Q: What surface does this 87-residue minibinder cover on carbon monoxide dehydrogenase subunit G from Sulfuracidifex?

Target: MELQGEEKIKDDTKLIEFLSKKENLICCIPGVVEKDGDKFLSKTKVGFISLELKGEIKDFQVDGNKFINVIEIQGAGMEITVKTTLEVEKMILKWKVEYQAEGGLAQSFKKIIDSQAEKVAKDIINCSLQKSGALS

Starting binder: NNLSDREIQRRELRRLRERLREIREEFREDIRRAEGEEERRRIRRRYYGRMLRDYKRALRFLRQFGNEEIEDELALTLLANVVALDQ

The two are predicted to dock like this:
Amino acid sequence: MELQGEEKIKDDTKLIEFLSKKENLICCIPGVVEKDGDKFLSKTKVGFISLELKGEIKDFQVDGNKFINVIEIQGAGMEITVKTTLEVEKMILKWKVEYQAEGGLAQSFKKIIDSQAEKVAKDIINCSLQKSGALS
Amino acid sequence: NNLSDREIQRRELRRLRERLREIREEFREDIRRAEGEEERRRIRRRYYGRMLRDYKRALRFLRQFGNEEIEDELALTLLANVVALDQ
Repeated sequence: MELQGEEKIKDDTKLIEFLSKKENLICCIPGVVEKDGDKFLSKTKVGFISLELKGEIKDFQVDGNKFINVIEIQGAGMEITVKTTLEVEKMILKWKVEYQAEGGLAQSFKKIIDSQAEKVAKDIINCSLQKSGALS
Repeated sequence: NNLSDREIQRRELRRLRERLREIREEFREDIRRAEGEEERRRIRRRYYGRMLRDYKRALRFLRQFGNEEIEDELALTLLANVVALDQ
């Protein structure tokens, strides 16, 4: 599955500096209650259901104004791999999120996963823009 | 006696909830006797499989009605019970 978008920003340099730090990514993941290096624990809700998700940053690449990260999330009998690609150029943030769920339960939860992925992706992007000072 | 389509769908959802509750109770007994983390992981995986099988049976029956709201409730029912096994 794939999500993508563009956001207008007011400061390329500030956003690039923010996105270049792995800890800034973790700080923008909603519901993080514990972290240890590349690993984190997130508490989230789907409807009235509270669940804990274990996350780990598996890859974090910075190449000038281009950024790639891979996060692996585990919970509810599933493993979800999330690849995020970001590009900051000419006062625009271009972003793309690709995700794949594995496990016997993944198909049963597909609609829930797709809804949560869109929400979380937008939350991380907005948090990054706000905290970097690049939000236009 | 003849039940309406709505009543048939609600009954099937209730039956799944009851089945998954029973499976949760069996899980609690098995996990209590487990020795070590590897055995606990095997037990969880087995019970995910049991819950998934009952969910799929219910879904196969309910699809004939085309009621998206009931199918969403079914998926949330499965999720709540699967999360209970993680604790």

A: It covers a largely hydrophobic patch: target V46, I49 and L51 on strands, L105, F109 and I112 on a helix, and a loop containing A76 and G77. All structures and binding outcomes here are computed, with no experiment behind them.

Q: Binder A75, on helix 3, only grazes target S108, F109 and I112. Does A to V at position 75 improve binding, or is it a liability?

A: It improves predicted binding. Valine packs against target F109 and I112, probably filling space that alanine leaves empty, although binder Y55 loosens against target S108. This variant becomes the baseline.

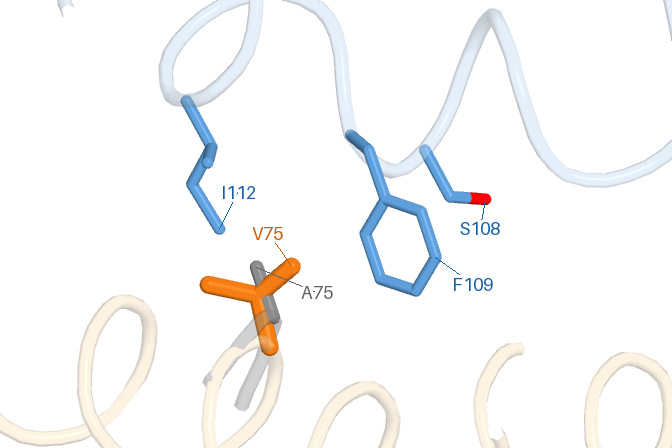
A to V at position 75, with the old side chain gray, the new one orange, and target S108, F109 and I112 blue. Throughout, dashed lines are the polar contacts of just the one model drawn; the description keeps to bonds found in a majority of the models.

Q: Binder D86, on helix 3, hydrogen-bonds to the backbone of target A76. After D to M at position 86, how well does it bind?

A: Far less well, the predictions say. Methionine merely brushes target A76 and G77, and the lost hydrogen bond is the likely cost.

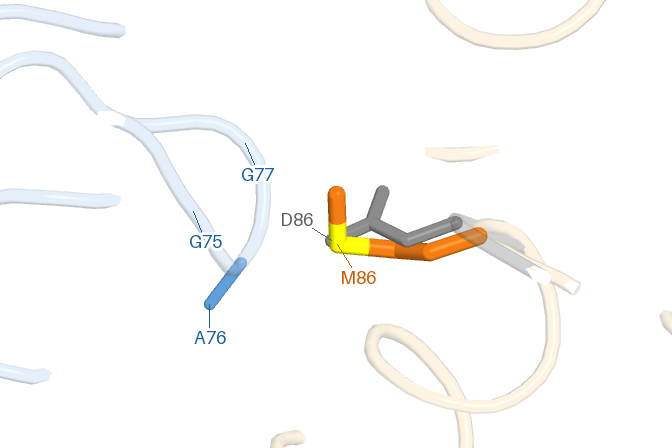
D to M at position 86, beside target G75, A76 and G77.

Q: Binder L52, on helix 2, rests against target L105. Does L to I at position 52 make a weaker or stronger partner?

A: Much weaker, as modelled. Isoleucine touches both target G104 and L105, so the contacts don't explain the drop.

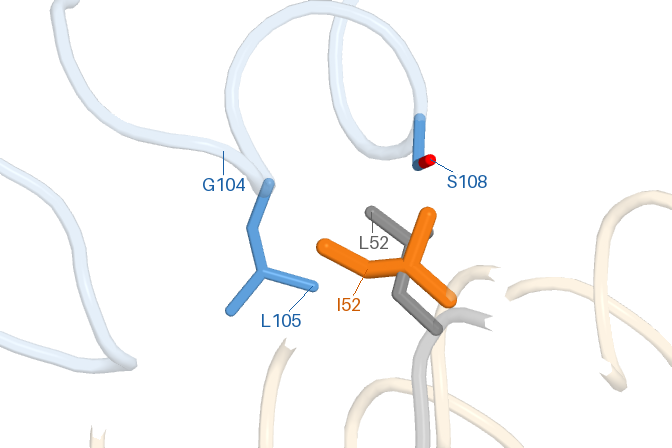
L to I at position 52, near target G104, L105 and S108.

Q: On helix 3, binder V82 contacts target A76, L105 and F109, and binder V83 contacts target L51. Tell me whether V to N at position 82 with V to T at position 83 affects binding.

A: It seems to: predicted binding weakens. Threonine keeps target L51, while asparagine hydrogen-bonds to the target A76 backbone but gives up L105 and F109. Lost hydrophobic packing may be responsible, though neither replacement is isolated.

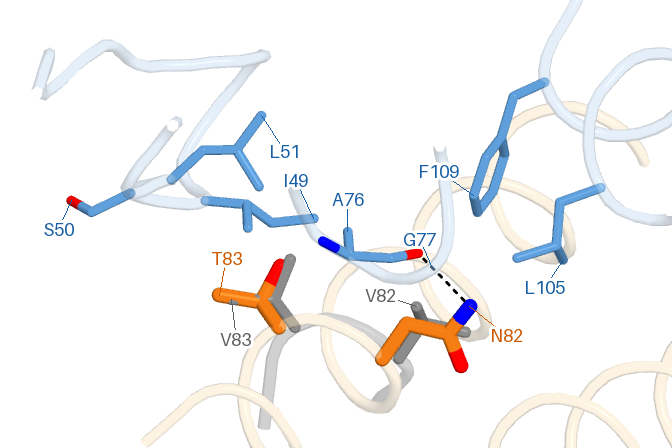
V to N at position 82 and V to T at position 83, with target L51, A76, L105 and F109.

Q: On helix 2, binder L52 meets target L105, and binder Y55 skims target S108. Is L to A at position 52 with Y to L at position 55 likely to hurt?

A: Yes, it is predicted to hurt. The new leucine packs against target S108, but alanine hardly reaches target L105, possibly leaving a gap.

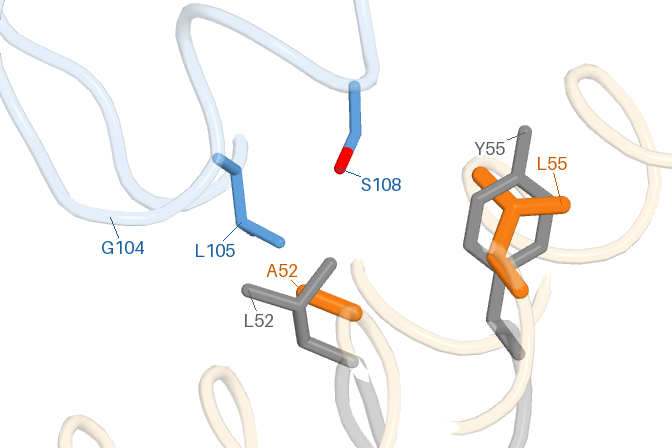
L to A at position 52 and Y to L at position 55, with target G104, L105 and S108.

Q: Would D to N at position 86, where aspartate bonds to the target A76 backbone, be a step backward?

A: Yes, modelled binding worsens. Despite its similar size, asparagine loses that bond and only grazes target A76 and G77, suggesting that the loop prefers a carboxylate.

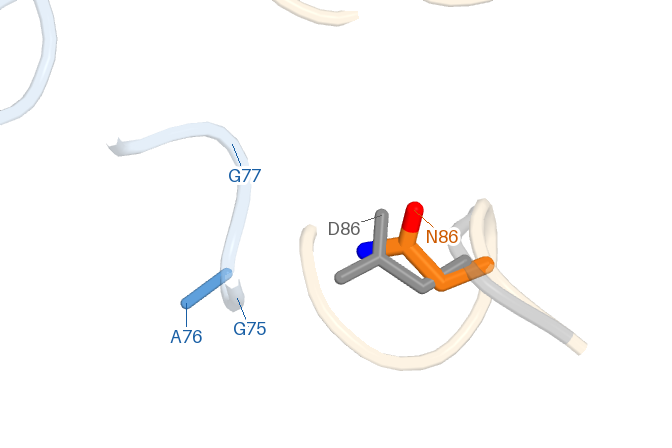
D to N at position 86, beside target G75, A76 and G77.

Q: Binder V82 sits against target A76, L105 and F109. Is V to F at position 82 an improvement or a liability?

A: A large predicted liability. Phenylalanine keeps those partners, but binder Y48 leaves target L105 and gains contacts on the loop. The ring may be crowding its neighbors.

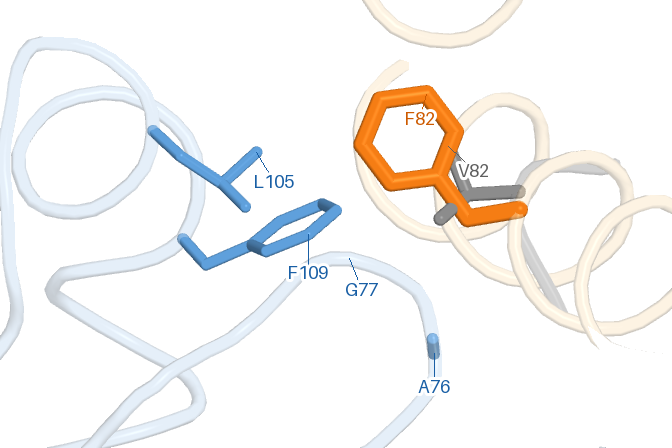
V to F at position 82, among target A76, G77, L105 and F109.

Q: Binder Y48, on helix 2, lies against target G77 and L105. How does binding fare after Y to L at position 48?

A: It is expected to be far poorer. Leucine retains target L105 but loses G77, probably because it lacks the ring's reach.

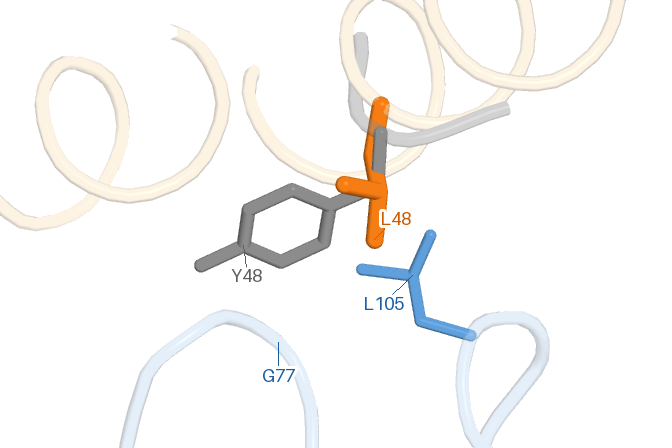
Y to L at position 48, with target G77 and L105.

Q: Binder L52 touches target L105, and binder D86 bonds to target A76. With L to Q at position 52 and D to E at position 86, is the variant a weaker or stronger partner?

A: Stronger, by prediction. Glutamine keeps target L105 and hydrogen-bonds to target S108 and the G104 backbone. The longer glutamate bonds to the backbones of both target A76 and G77. Either could explain the gain, and both join V75 in the baseline.

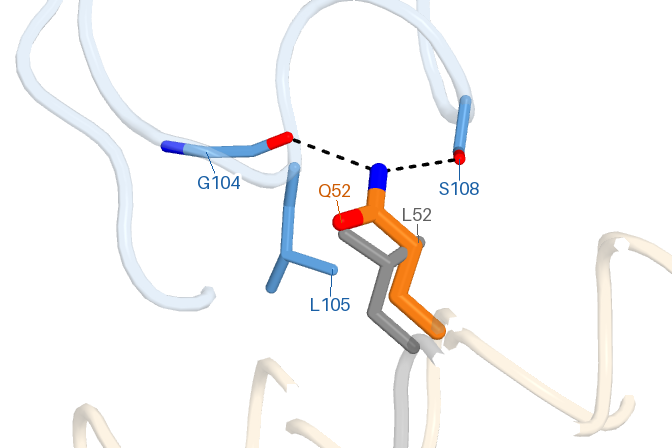
L to Q at position 52, near target G104, L105 and S108.

Q: Binder Q52 now makes those bonds, and binder V75 contacts target F109 and I112. Tell me whether Q to L at position 52 with V to A at position 75 affects binding.

A: It seems to: computed binding weakens. Leucine keeps only target L105, alanine scarcely reaches the target helix, and binder V82 loses target F109. Lost packing, lost hydrogen bonds or both could matter.

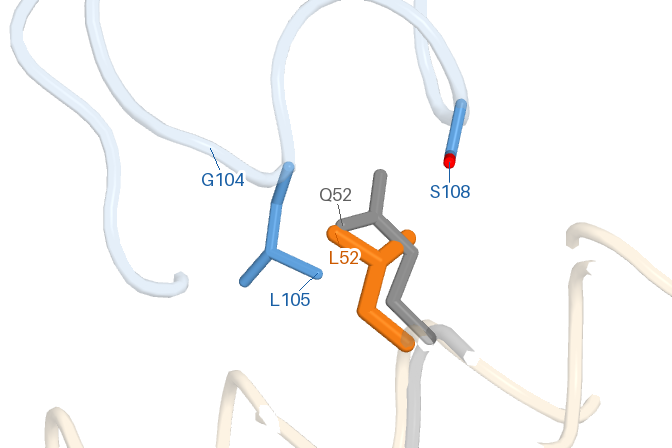
Q to L at position 52, near target G104, L105 and S108.

Q: On helix 3, binder L76 leans on target I49, while binder E86 bonds to the target loop. Is L to W at position 76 with E to L at position 86 likely to hurt?

A: Yes, severely, in the predictions. No reliable bound arrangement emerges, so there are no contacts to interpret. Tryptophan's bulk and the missing carboxylate are both possible causes.

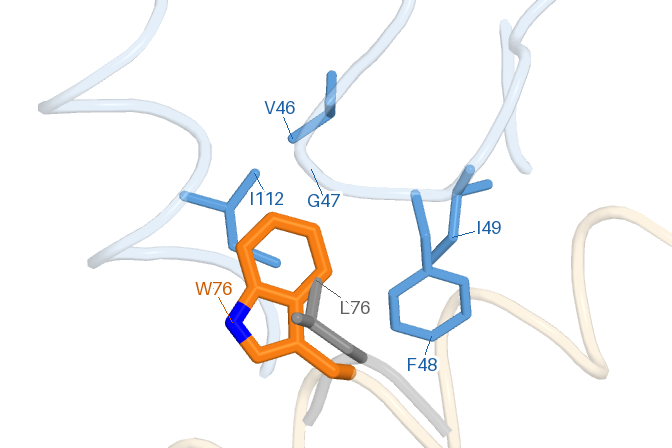
L to W at position 76, with target V46, F48, I49 and I112.

Q: Binder K56, on helix 2, hydrogen-bonds to target Q107. Would K to R at position 56 be a step backward?

A: No, the prediction is more like standing still. Arginine finds no lasting target contact, suggesting that the bond matters little. The baseline keeps lysine.

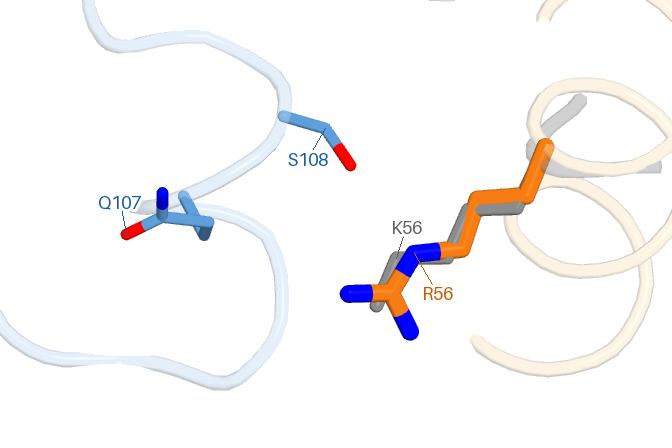
K to R at position 56, near target Q107 and S108.

Q: Binder E86 bonds to the backbones of target A76 and G77. Does E to I at position 86 improve binding, or is it a liability?

A: It's a predicted liability. Isoleucine packs against target A76, which apparently cannot make up for the hydrogen bonds.

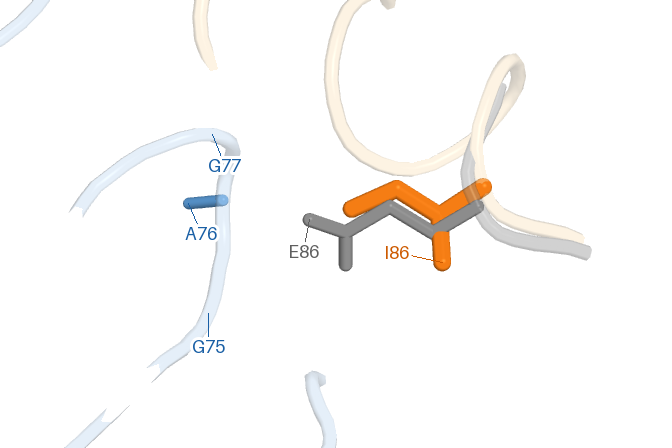
E to I at position 86, beside target G75, A76 and G77.

Q: Binder Q52 bonds to target G104 and S108, and binder L79, on helix 3, contacts target V46, I49 and F109. After Q to L at position 52 and L to M at position 79, how well does it bind?

A: About as well as before, as modelled. Leucine drops the hydrogen bonds, while methionine keeps the old partners and adds target I112. Either the effects cancel or both are small. The baseline stays.

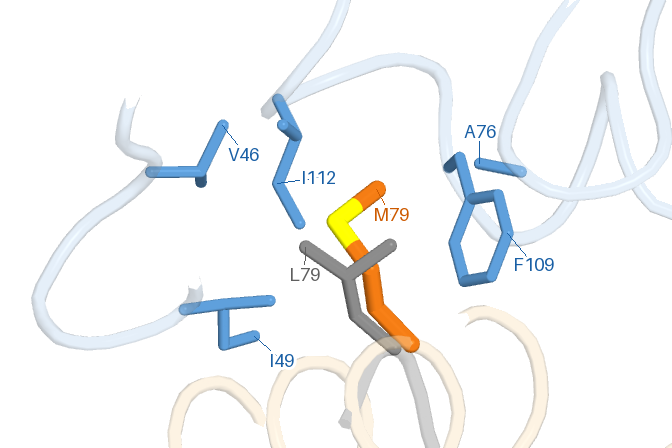
L to M at position 79, among target V46, I49, F109 and I112.

Q: Binder L76 and L79 share target I49, and the latter also meets target V46 and F109. Does L to F at position 76 with L to V at position 79 make a weaker or stronger partner?

A: Far weaker, by prediction, and the binder cannot be placed with confidence. Valine may be too short to span the patch, but no contacts are available to support that.

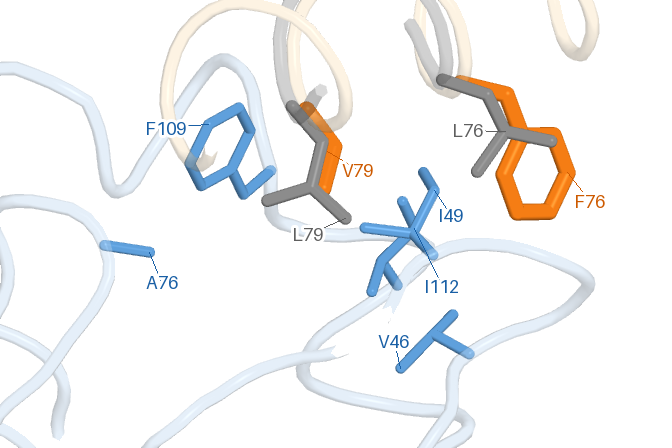
L to F at position 76 and L to V at position 79, with target V46, I49, F109 and I112.

Q: Binder D72, on helix 3, forms a salt bridge with target K111, and binder L76 touches target I49. Tell me whether D to E at position 72 with L to F at position 76 affects binding.

A: It doesn't appear to in the predictions, and the baseline stays. The salt bridge disappears, while phenylalanine contacts target V46, I49 and I112, perhaps compensating. Since the ring is tolerated here, valine looks the likelier culprit in the previous variant.

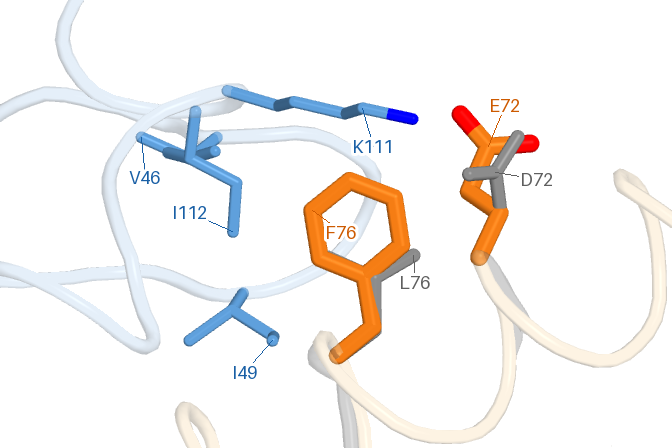
D to E at position 72 and L to F at position 76, with target V46, I49, K111 and I112.

Q: Is L to M at position 79 alone, where leucine meets target V46, I49 and F109, likely to hurt?

A: No, the predicted interaction stays about the same, and leucine is kept. Methionine again adds target I112, to no evident benefit. That suggests binder Q52 contributes little, and that E86 may explain more of their joint gain.

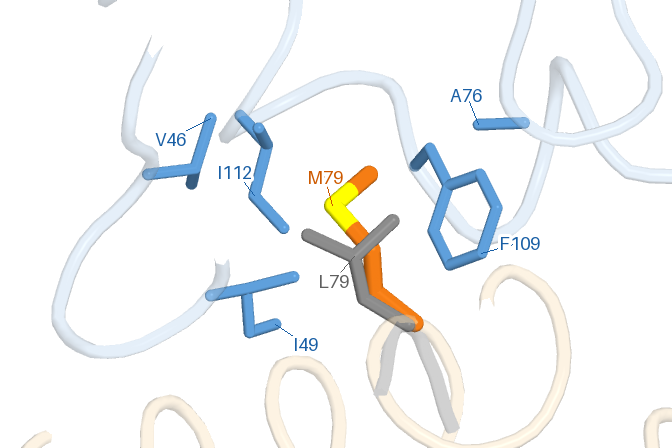
L to M at position 79, among target V46, I49, F109 and I112.

Q: Which design is best overall?

A: The one with A to V at position 75, L to Q at position 52 and D to E at position 86. It is predicted to bind better than the start, with a confidently modelled interface.

Final binder: NNLSDREIQRRELRRLRERLREIREEFREDIRRAEGEEERRRIRRRYYGRMQRDYKRALRFLRQFGNEEIEDELVLTLLANVVALEQ

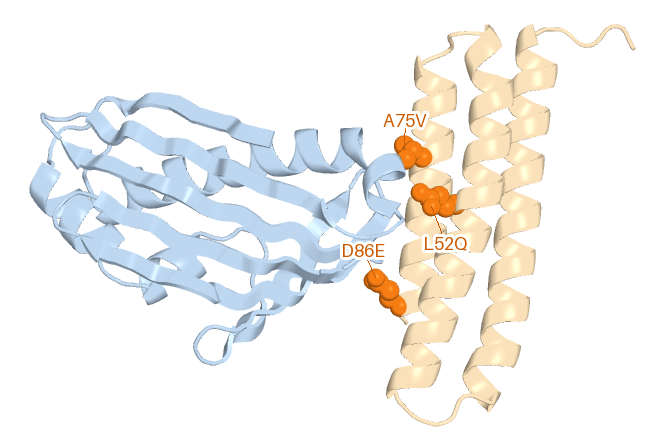
The final complex, with the target pale blue, the binder pale orange and side chains that differ from the start as orange spheres.

Q: What does this target want from a binder?

A: The predictions favor a closely fitted hydrophobic face on binder helix 3: valine at 75 against target F109 and I112, leucine or methionine at 79, and compact valine at 82, supported by nonpolar residues at 76, 78, 80 and 83. They also favor a carboxylate at 86 for the target loop's backbone. On helix 2, they favor tyrosine at 48 and glutamine or leucine at 52.

They argue against uncharged residues at 86, phenylalanine at 82, isoleucine at 52 and leucine at 48. Valine at 79, tryptophan at 76, polar residues at 82 and 83, and smaller ones at 52 and 55 are suspect too, though each appears only in a paired replacement.